The target is a nitroreductase domain-containing protein from Secundilactobacillus, and the sequence shown may be one domain of it. Nitroreductase-family enzymes typically use a flavin cofactor to reduce their substrates. The binder is a 70-residue minibinder. Every structure and every binding effect described here is computed; none has been measured.

Target sequence: MSSTSEPSFQKILTGRHAIHDFDPTVKIDRQELTQMITEATLAPSALNVQPWRIVVIDSPAMKAKIKPLMPNDVHQNETASALIVFFADLQAADNAQFIFDQTKAAGLLPAGVDERYVTMIQTIYQQMSAADLRNSFTLDTALPAMQFMLVARAHGFETGPMTGFDHEKIGSVLGMAPERYVPIIMLAVGKAASAPTESVRLPVTKILSFR
Starting binder sequence: KLSREEAEEILEEVIEELEDMSSEEIKKFKDLILDFLLDVANDQGWTAEEYKEMVKGFLEFFMNQMEFYK

The target's site combines helices and loops. Its helices offer a mostly greasy surface, including Y117, M120 and I124, with the positively charged R116 beside it. One loop runs from P44 to N48, another from L108 to D114, and L139, D140 and L143 lie on a further helix. The starting binder covers this surface with its second and third helices and its C-terminal tail. It is the first template, the design against which each variant is compared.

Begin in the tail, where the binder's F68 packs against the target's P44, S45, D140 and L143. The replacement is F68Y, which keeps the ring and adds a hydroxyl. Does that small polar addition matter here?

Binding is predicted to stay about the same, so the template is kept. Y68 still packs on P44 and S45, picks up A46 and L139, and forms a hydrogen bond to D140. The ring seems to do most of the work, with the hydroxyl tolerated.

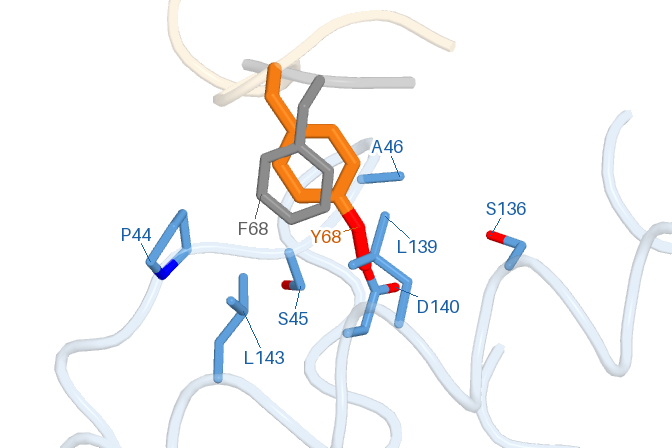
F68Y in close-up, with the old side chain gray, the new one orange and target residues including P44, S45, L139 and D140 blue. Here and below, any dashes link polar atoms that lie close in one sampled model; the text goes by what most predictions agree on, which may be fewer bonds.

The next variant carries three replacements: Q44R at the end of helix 2, F58M in helix 3 and K70E at the last residue. Only F58 has steady target contacts, with Y117 and M120. Can a flexible methionine stand in for that ring while two charges change elsewhere?

The answer is a large predicted loss, and the template stays. The model offers no reliable placement for this binder, so there are no new contacts to read. Losing an aromatic ring at 58 may contribute, but the three replacements cannot be separated.

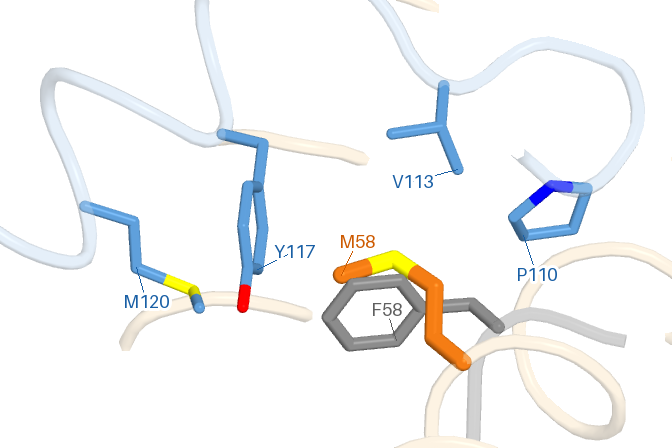
F58M, with the variant laid onto the earlier design's pose, near the target's P110, V113, Y117 and M120.

Now consider F36M, D39E and F62W together. F36, in helix 2, packs on V113, R116, Y117 and M120. D39, one turn along, has a salt bridge with R116 and a backbone hydrogen bond to it. F62, in helix 3, touches L47 and M120. Each replacement roughly preserves the character of the original, so is the interface preserved too?

This variant is predicted to bind far more weakly, and the template is unchanged. Again the computed binding arrangement cannot be trusted. One plausible inference is that side-chain size matters in this crowded area, though no single replacement can be blamed.

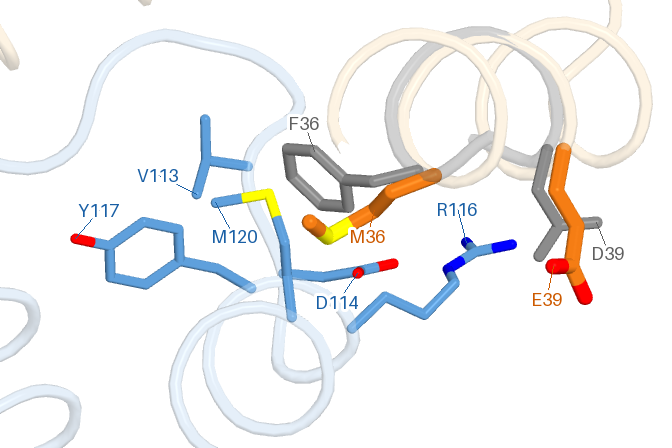
F36M and D39E, with the variant laid onto the earlier design's pose, near the target's V113, R116, Y117 and M120.

F29 sits in helix 2 and packs on I124. The replacement is F29Y, made alone. Would you expect a hydroxyl to help or hurt beside an isoleucine?

It brings a predicted gain, and F29Y joins the template. The contacts do not explain why: Y29 packs on I124 just as F29 did, and the tail's Y69 even loses its contact with A46. Perhaps the hydroxyl finds a partly watery setting at this position.

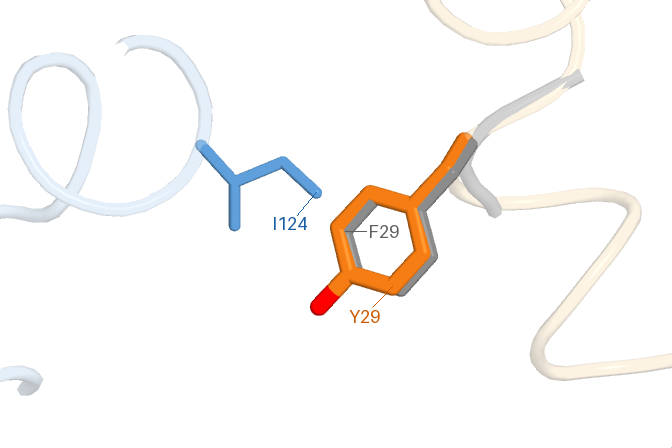
F29Y in close-up beside the target's I124.

Helix 3 returns with F58Y and F61L, joined by E67D in the tail. F58 packs on Y117 and M120; F61 reaches T103, L109, P110 and Y117; E67 rests against P44. How much change can this stretch absorb?

The variant is predicted to weaken binding, and the template holds. No dependable pose emerges, so the individual effects stay hidden. A smaller, non-aromatic side chain at 61 may fill its greasy surroundings less well.

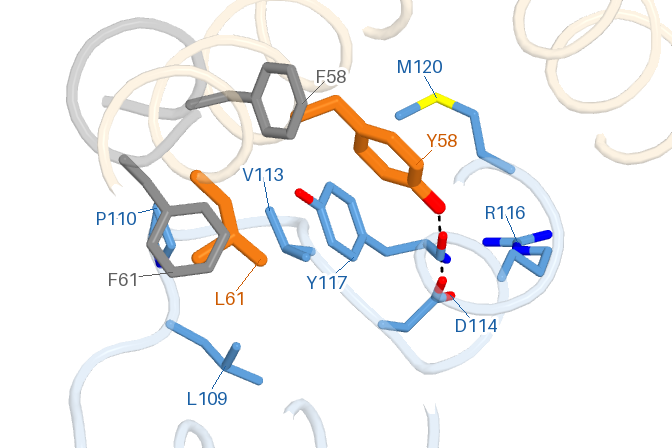
F58Y and F61L in close-up, near target residues including L109, P110, Y117 and M120.

Q65, near the end of helix 3, packs on L47, and its backbone hydrogen-bonds with the backbones of L47 and N48. The single replacement is Q65M. If the backbone makes the hydrogen bonds, does the side chain matter?

Here there is a predicted loss, so Q65 remains. M65 keeps only a marginal contact with N48, and both backbone hydrogen bonds are gone. Elsewhere, F62 gains I124 while M54 loses G112. The likely cost is the missing backbone pairing.

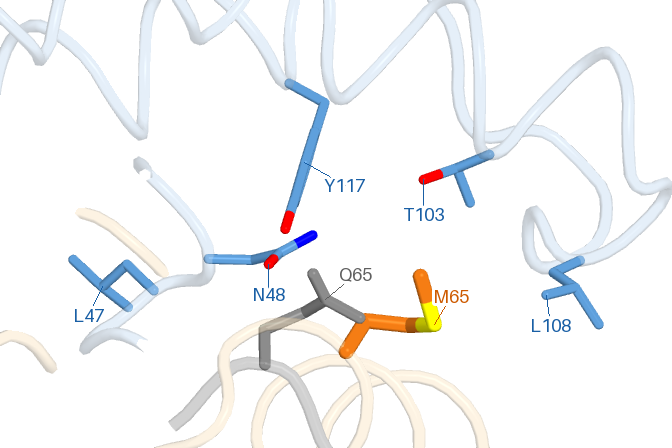
Q65M in close-up, near target residues including L47, N48 and Y117.

Three helix 2 replacements come next: L32I, D39S and V40I. L32 packs on T123 and I124, V40 packs on R116, and D39 holds R116 through its salt bridge and backbone hydrogen bond. What happens when the negative charge at 39 is given up while its neighbors are reshaped?

The set gives a predicted gain and is carried forward whole. I32 now touches M120, T123, I124 and Q127, and I40 adds D114 to R116. S39 keeps the backbone hydrogen bond to R116 and adds one from its side chain. F62 gains I124, while M54 loses G112. Broader greasy contact may outweigh the lost charge pair, although the three effects are not isolated.

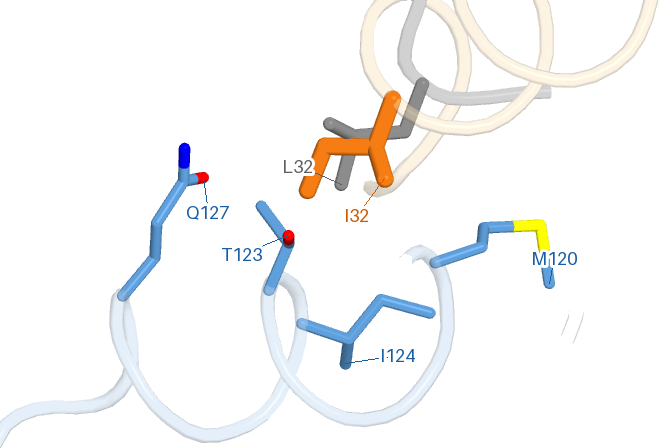
L32I in close-up, with the target's M120, T123, I124 and Q127.

With the template changed, Q65M can be asked again. Q65 still packs on L47 and pairs through its backbone with L47 and N48. Is the answer the same in these new surroundings?

This time the prediction is essentially level, and Q65 is kept. M65 retains the backbone hydrogen bond with L47 and packs on both L47 and N48. That fits the idea that the backbone link to L47 matters more than which of these two side chains is present.

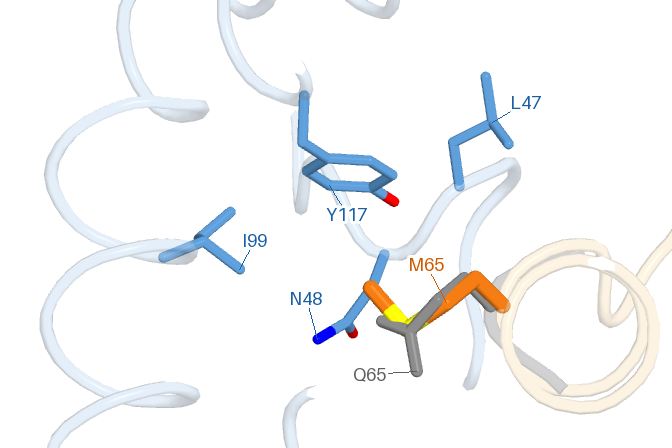
Q65M in close-up on the updated template, near target residues including L47, N48 and Y117.

The following variant combines I32W, F36D and F68R. I32 packs on M120, T123, I124 and Q127; F36 on V113, R116, Y117 and M120; F68 on P44, S45, L139 and L143. Could the acid at 36 profit from R116 nearby, or the arginine at 68 from D140?

Neither hope is borne out: the predicted loss is large, and the template stands. The model cannot place this binder with confidence. Putting charges where rings had met greasy residues is a likely problem, but the bulky tryptophan changes too, so the blame is shared.

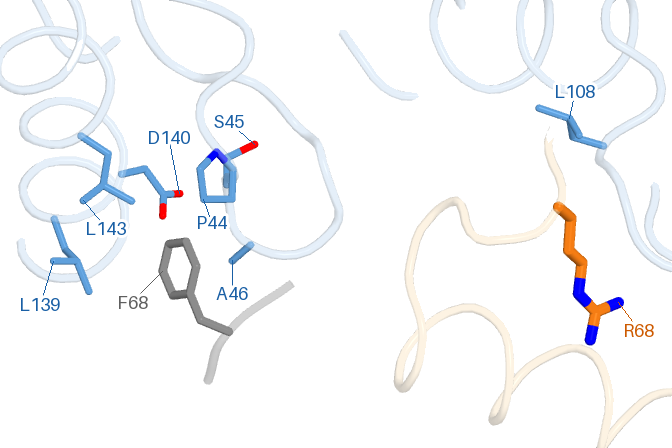
F68R, with the variant laid onto the earlier design's pose, near target residues including P44, S45, L139 and D140.

A subtler set is F36Y, F61Y and M66A. F36 has the contacts just described, F61 packs on T103, L109, P110 and Y117, and M66 touches L47. Two rings gain hydroxyls and one side chain shrinks. Is that gentle enough?

It is not, according to the model, which predicts a much weaker binder; the template remains. Y36 loses V113, Y61 loses L109, and A66 still reaches L47, while M54 gains A111. The added polarity may suit these greasy contacts poorly, but the surviving contacts hardly account for so large a drop.

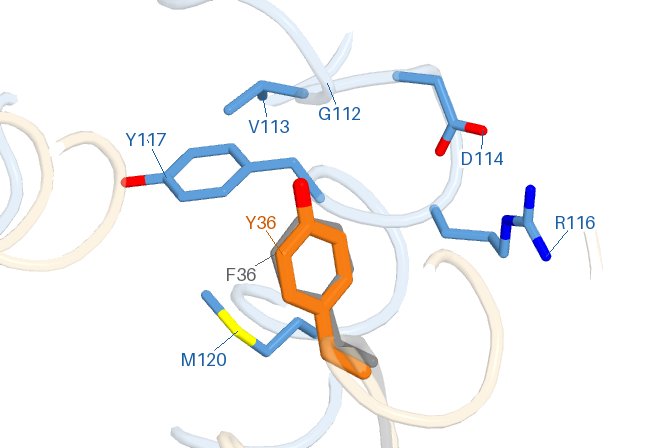
F36Y in close-up, near target residues including V113, R116, Y117 and M120.

Helix 3 is now altered at three places: M54F, F61W and M63F. M54 only grazes A111, G112 and V113, F61 packs on T103, L109, P110 and Y117, and M63 has no steady target contact. Does more aromatic bulk help along this helix?

The trio is predicted to strengthen binding, and all three replacements enter the template. F54 packs on G112 and V113. W61 gives up T103 but packs on L109, P110 and Y117, and its side chain hydrogen-bonds to the backbone of L108. F63 still touches nothing steadily. I33 gains M120, and F62 swaps I124 for Y117, while W46 loses G112. The larger aromatic surface probably helps, though the shares are unknown.

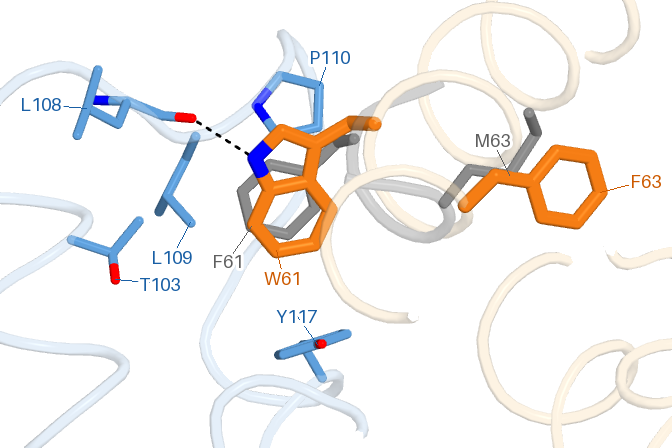
F61W and M63F in close-up, near target residues including T103, L108, P110 and Y117.

Back at position 29, tyrosine packs on I124. The lone replacement is Y29M, greasy and flexible. Since the neighbor is an isoleucine, might methionine serve equally well?

Binding is predicted to weaken, so Y29 stays. M29 still packs on I124, which means the listed contact cannot explain the drop. Losing the ring, the hydroxyl or both may be the cause.

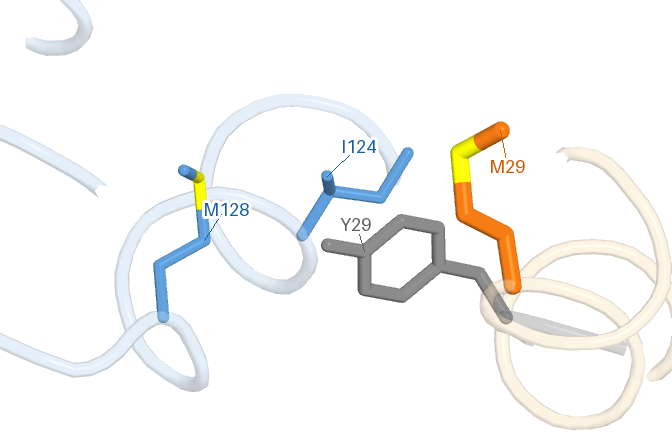
Y29M in close-up, near the target's I124 and M128.

Now Y29G, F36Y and G57F arrive together. Y29 packs on I124, F36 on V113, R116, Y117 and M120, and G57 only brushes P110. Can a new ring at 57 make up for a side chain removed at 29?

The prediction is a severe loss, leaving the template as it was. No credible binding pose is found. Glycine removes the side chain at 29 and can also loosen a helix, a reasonable suspicion that this mixed set cannot confirm.

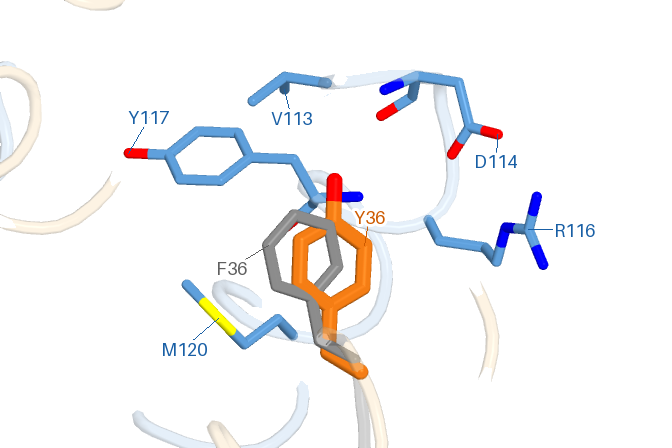
F36Y, with the variant laid onto the earlier design's pose, near the target's V113, R116, Y117 and M120.

At position 25 of helix 2, E25 has no steady contact with the target. The replacement is E25F, alone. Is an exposed-looking acid better left in place, or exchanged for a ring?

The exchange yields a predicted gain, and F25 becomes part of the template. It packs on I124, giving a greasy partner to a residue that Y29 also touches. Elsewhere, K28 forms a salt bridge with D132, and Y69 gains L47 and a hydrogen bond to Y125, while F58 loses V113.

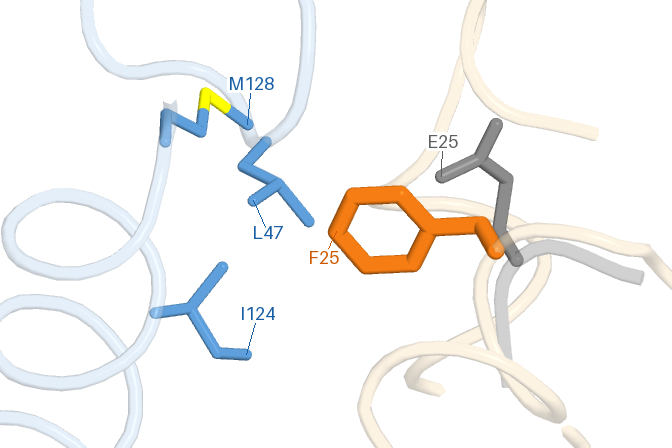
E25F in close-up, near the target's L47, I124 and M128.

F68 now packs on P44, S45, A46, L139 and L143. The replacement is F68G, which deletes the side chain. Is the tail holding on through its ring, or would the backbone suffice?

A predicted loss follows, and F68 is retained. G68 has only a faint contact with P44. E67 loses S45 and A46, and Y69 loses L47, so neighboring contacts go as well. Without a side chain, position 68 has little to offer this greasy patch.

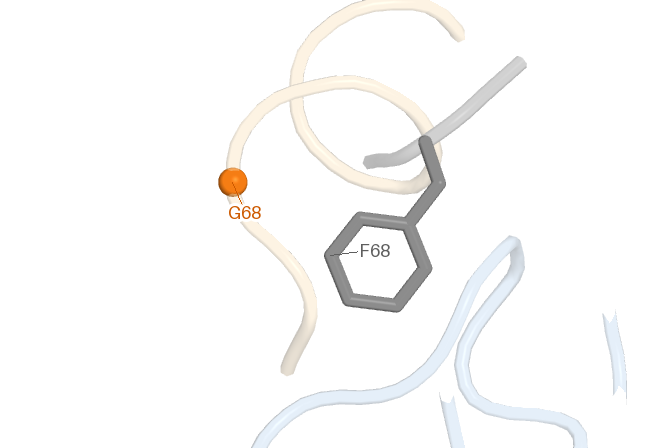
F68G in close-up, with the old binder laid onto the new pose and no target residue close enough to be drawn.

Finally, Q65M is tried on the latest template, where Q65 packs on L47 and shares a backbone hydrogen bond with it. Does the enlarged interface change the verdict on methionine?

No appreciable change is predicted, and Q65 stays. M65 keeps both the packing and the backbone hydrogen bond with L47; the only listed loss is Y69's contact with M128. Again, the two side chains look interchangeable when that backbone link survives.

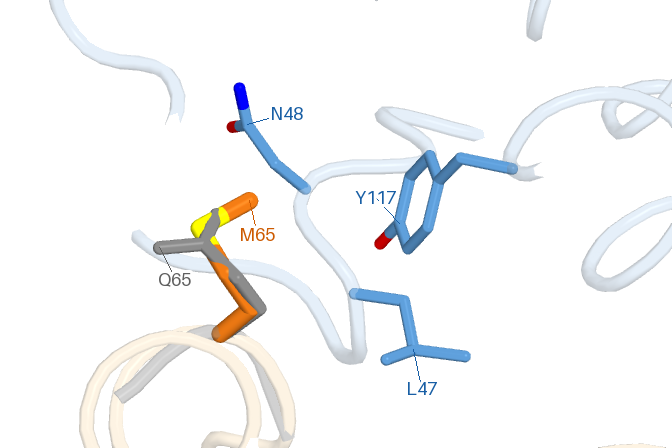
Q65M in close-up on the latest template, near the target's L47, N48 and Y117.

The overall best is therefore the template carrying E25F, F29Y, L32I, D39S, V40I, M54F, F61W and M63F. It is predicted to bind far more strongly than the starting binder.

Final binder sequence: KLSREEAEEILEEVIEELEDMSSEFIKKYKDIILDFLLSIANDQGWTAEEYKEFVKGFLEWFFNQMEFYK

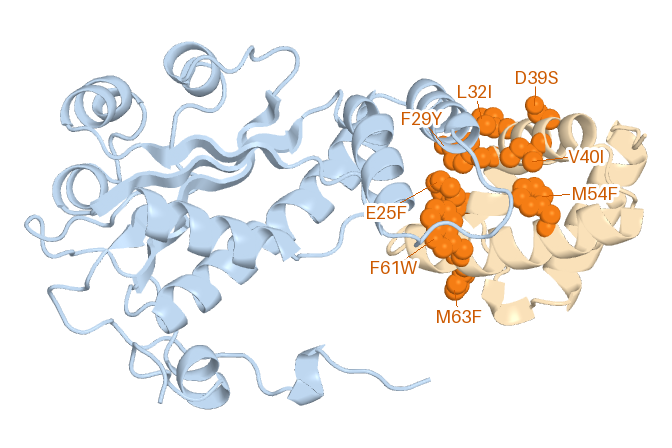
The whole final complex, with the target pale blue, the binder pale orange and the side chains that differ from the start shown as orange spheres.

What does this target want from a binder? Above all, the predictions favor a broad greasy face on helices 2 and 3. Near I124 they favor phenylalanine at 25 and tyrosine at 29, both supported by single replacements; at 29, phenylalanine and methionine each do less well. Isoleucine at 32 and 40 belongs to a favorable set, so its separate value is unproven.

Around V113, Y117 and M120, phenylalanine at 36, 58 and 62 is the safest choice. Every variant that changes one of them is predicted to lose, but always with other replacements present. Phenylalanine at 54 and tryptophan at 61 arrive in a set that gains, whereas leucine and tyrosine at 61 appear only in sets that lose.

R116 wants polar partners. Serine at 39 can serve through hydrogen bonds, so an acid there is not essential, while D43 supplies a salt bridge that is never tested by replacement. K28 offers a matching positive charge to D132.

At the P44 to A46 loop and nearby L139, position 68 needs an aromatic ring: phenylalanine and tyrosine are predicted to be about equal, and glycine is worse. At 65, glutamine or methionine can serve, provided the backbone keeps its hydrogen bond with L47.

The predictions advise against removing the side chain at 68, and they give reason for caution about charges at 36 or 68 and about added hydroxyls at 36 and 61. Those cautions rest on combined replacements, so they are leads to test one at a time.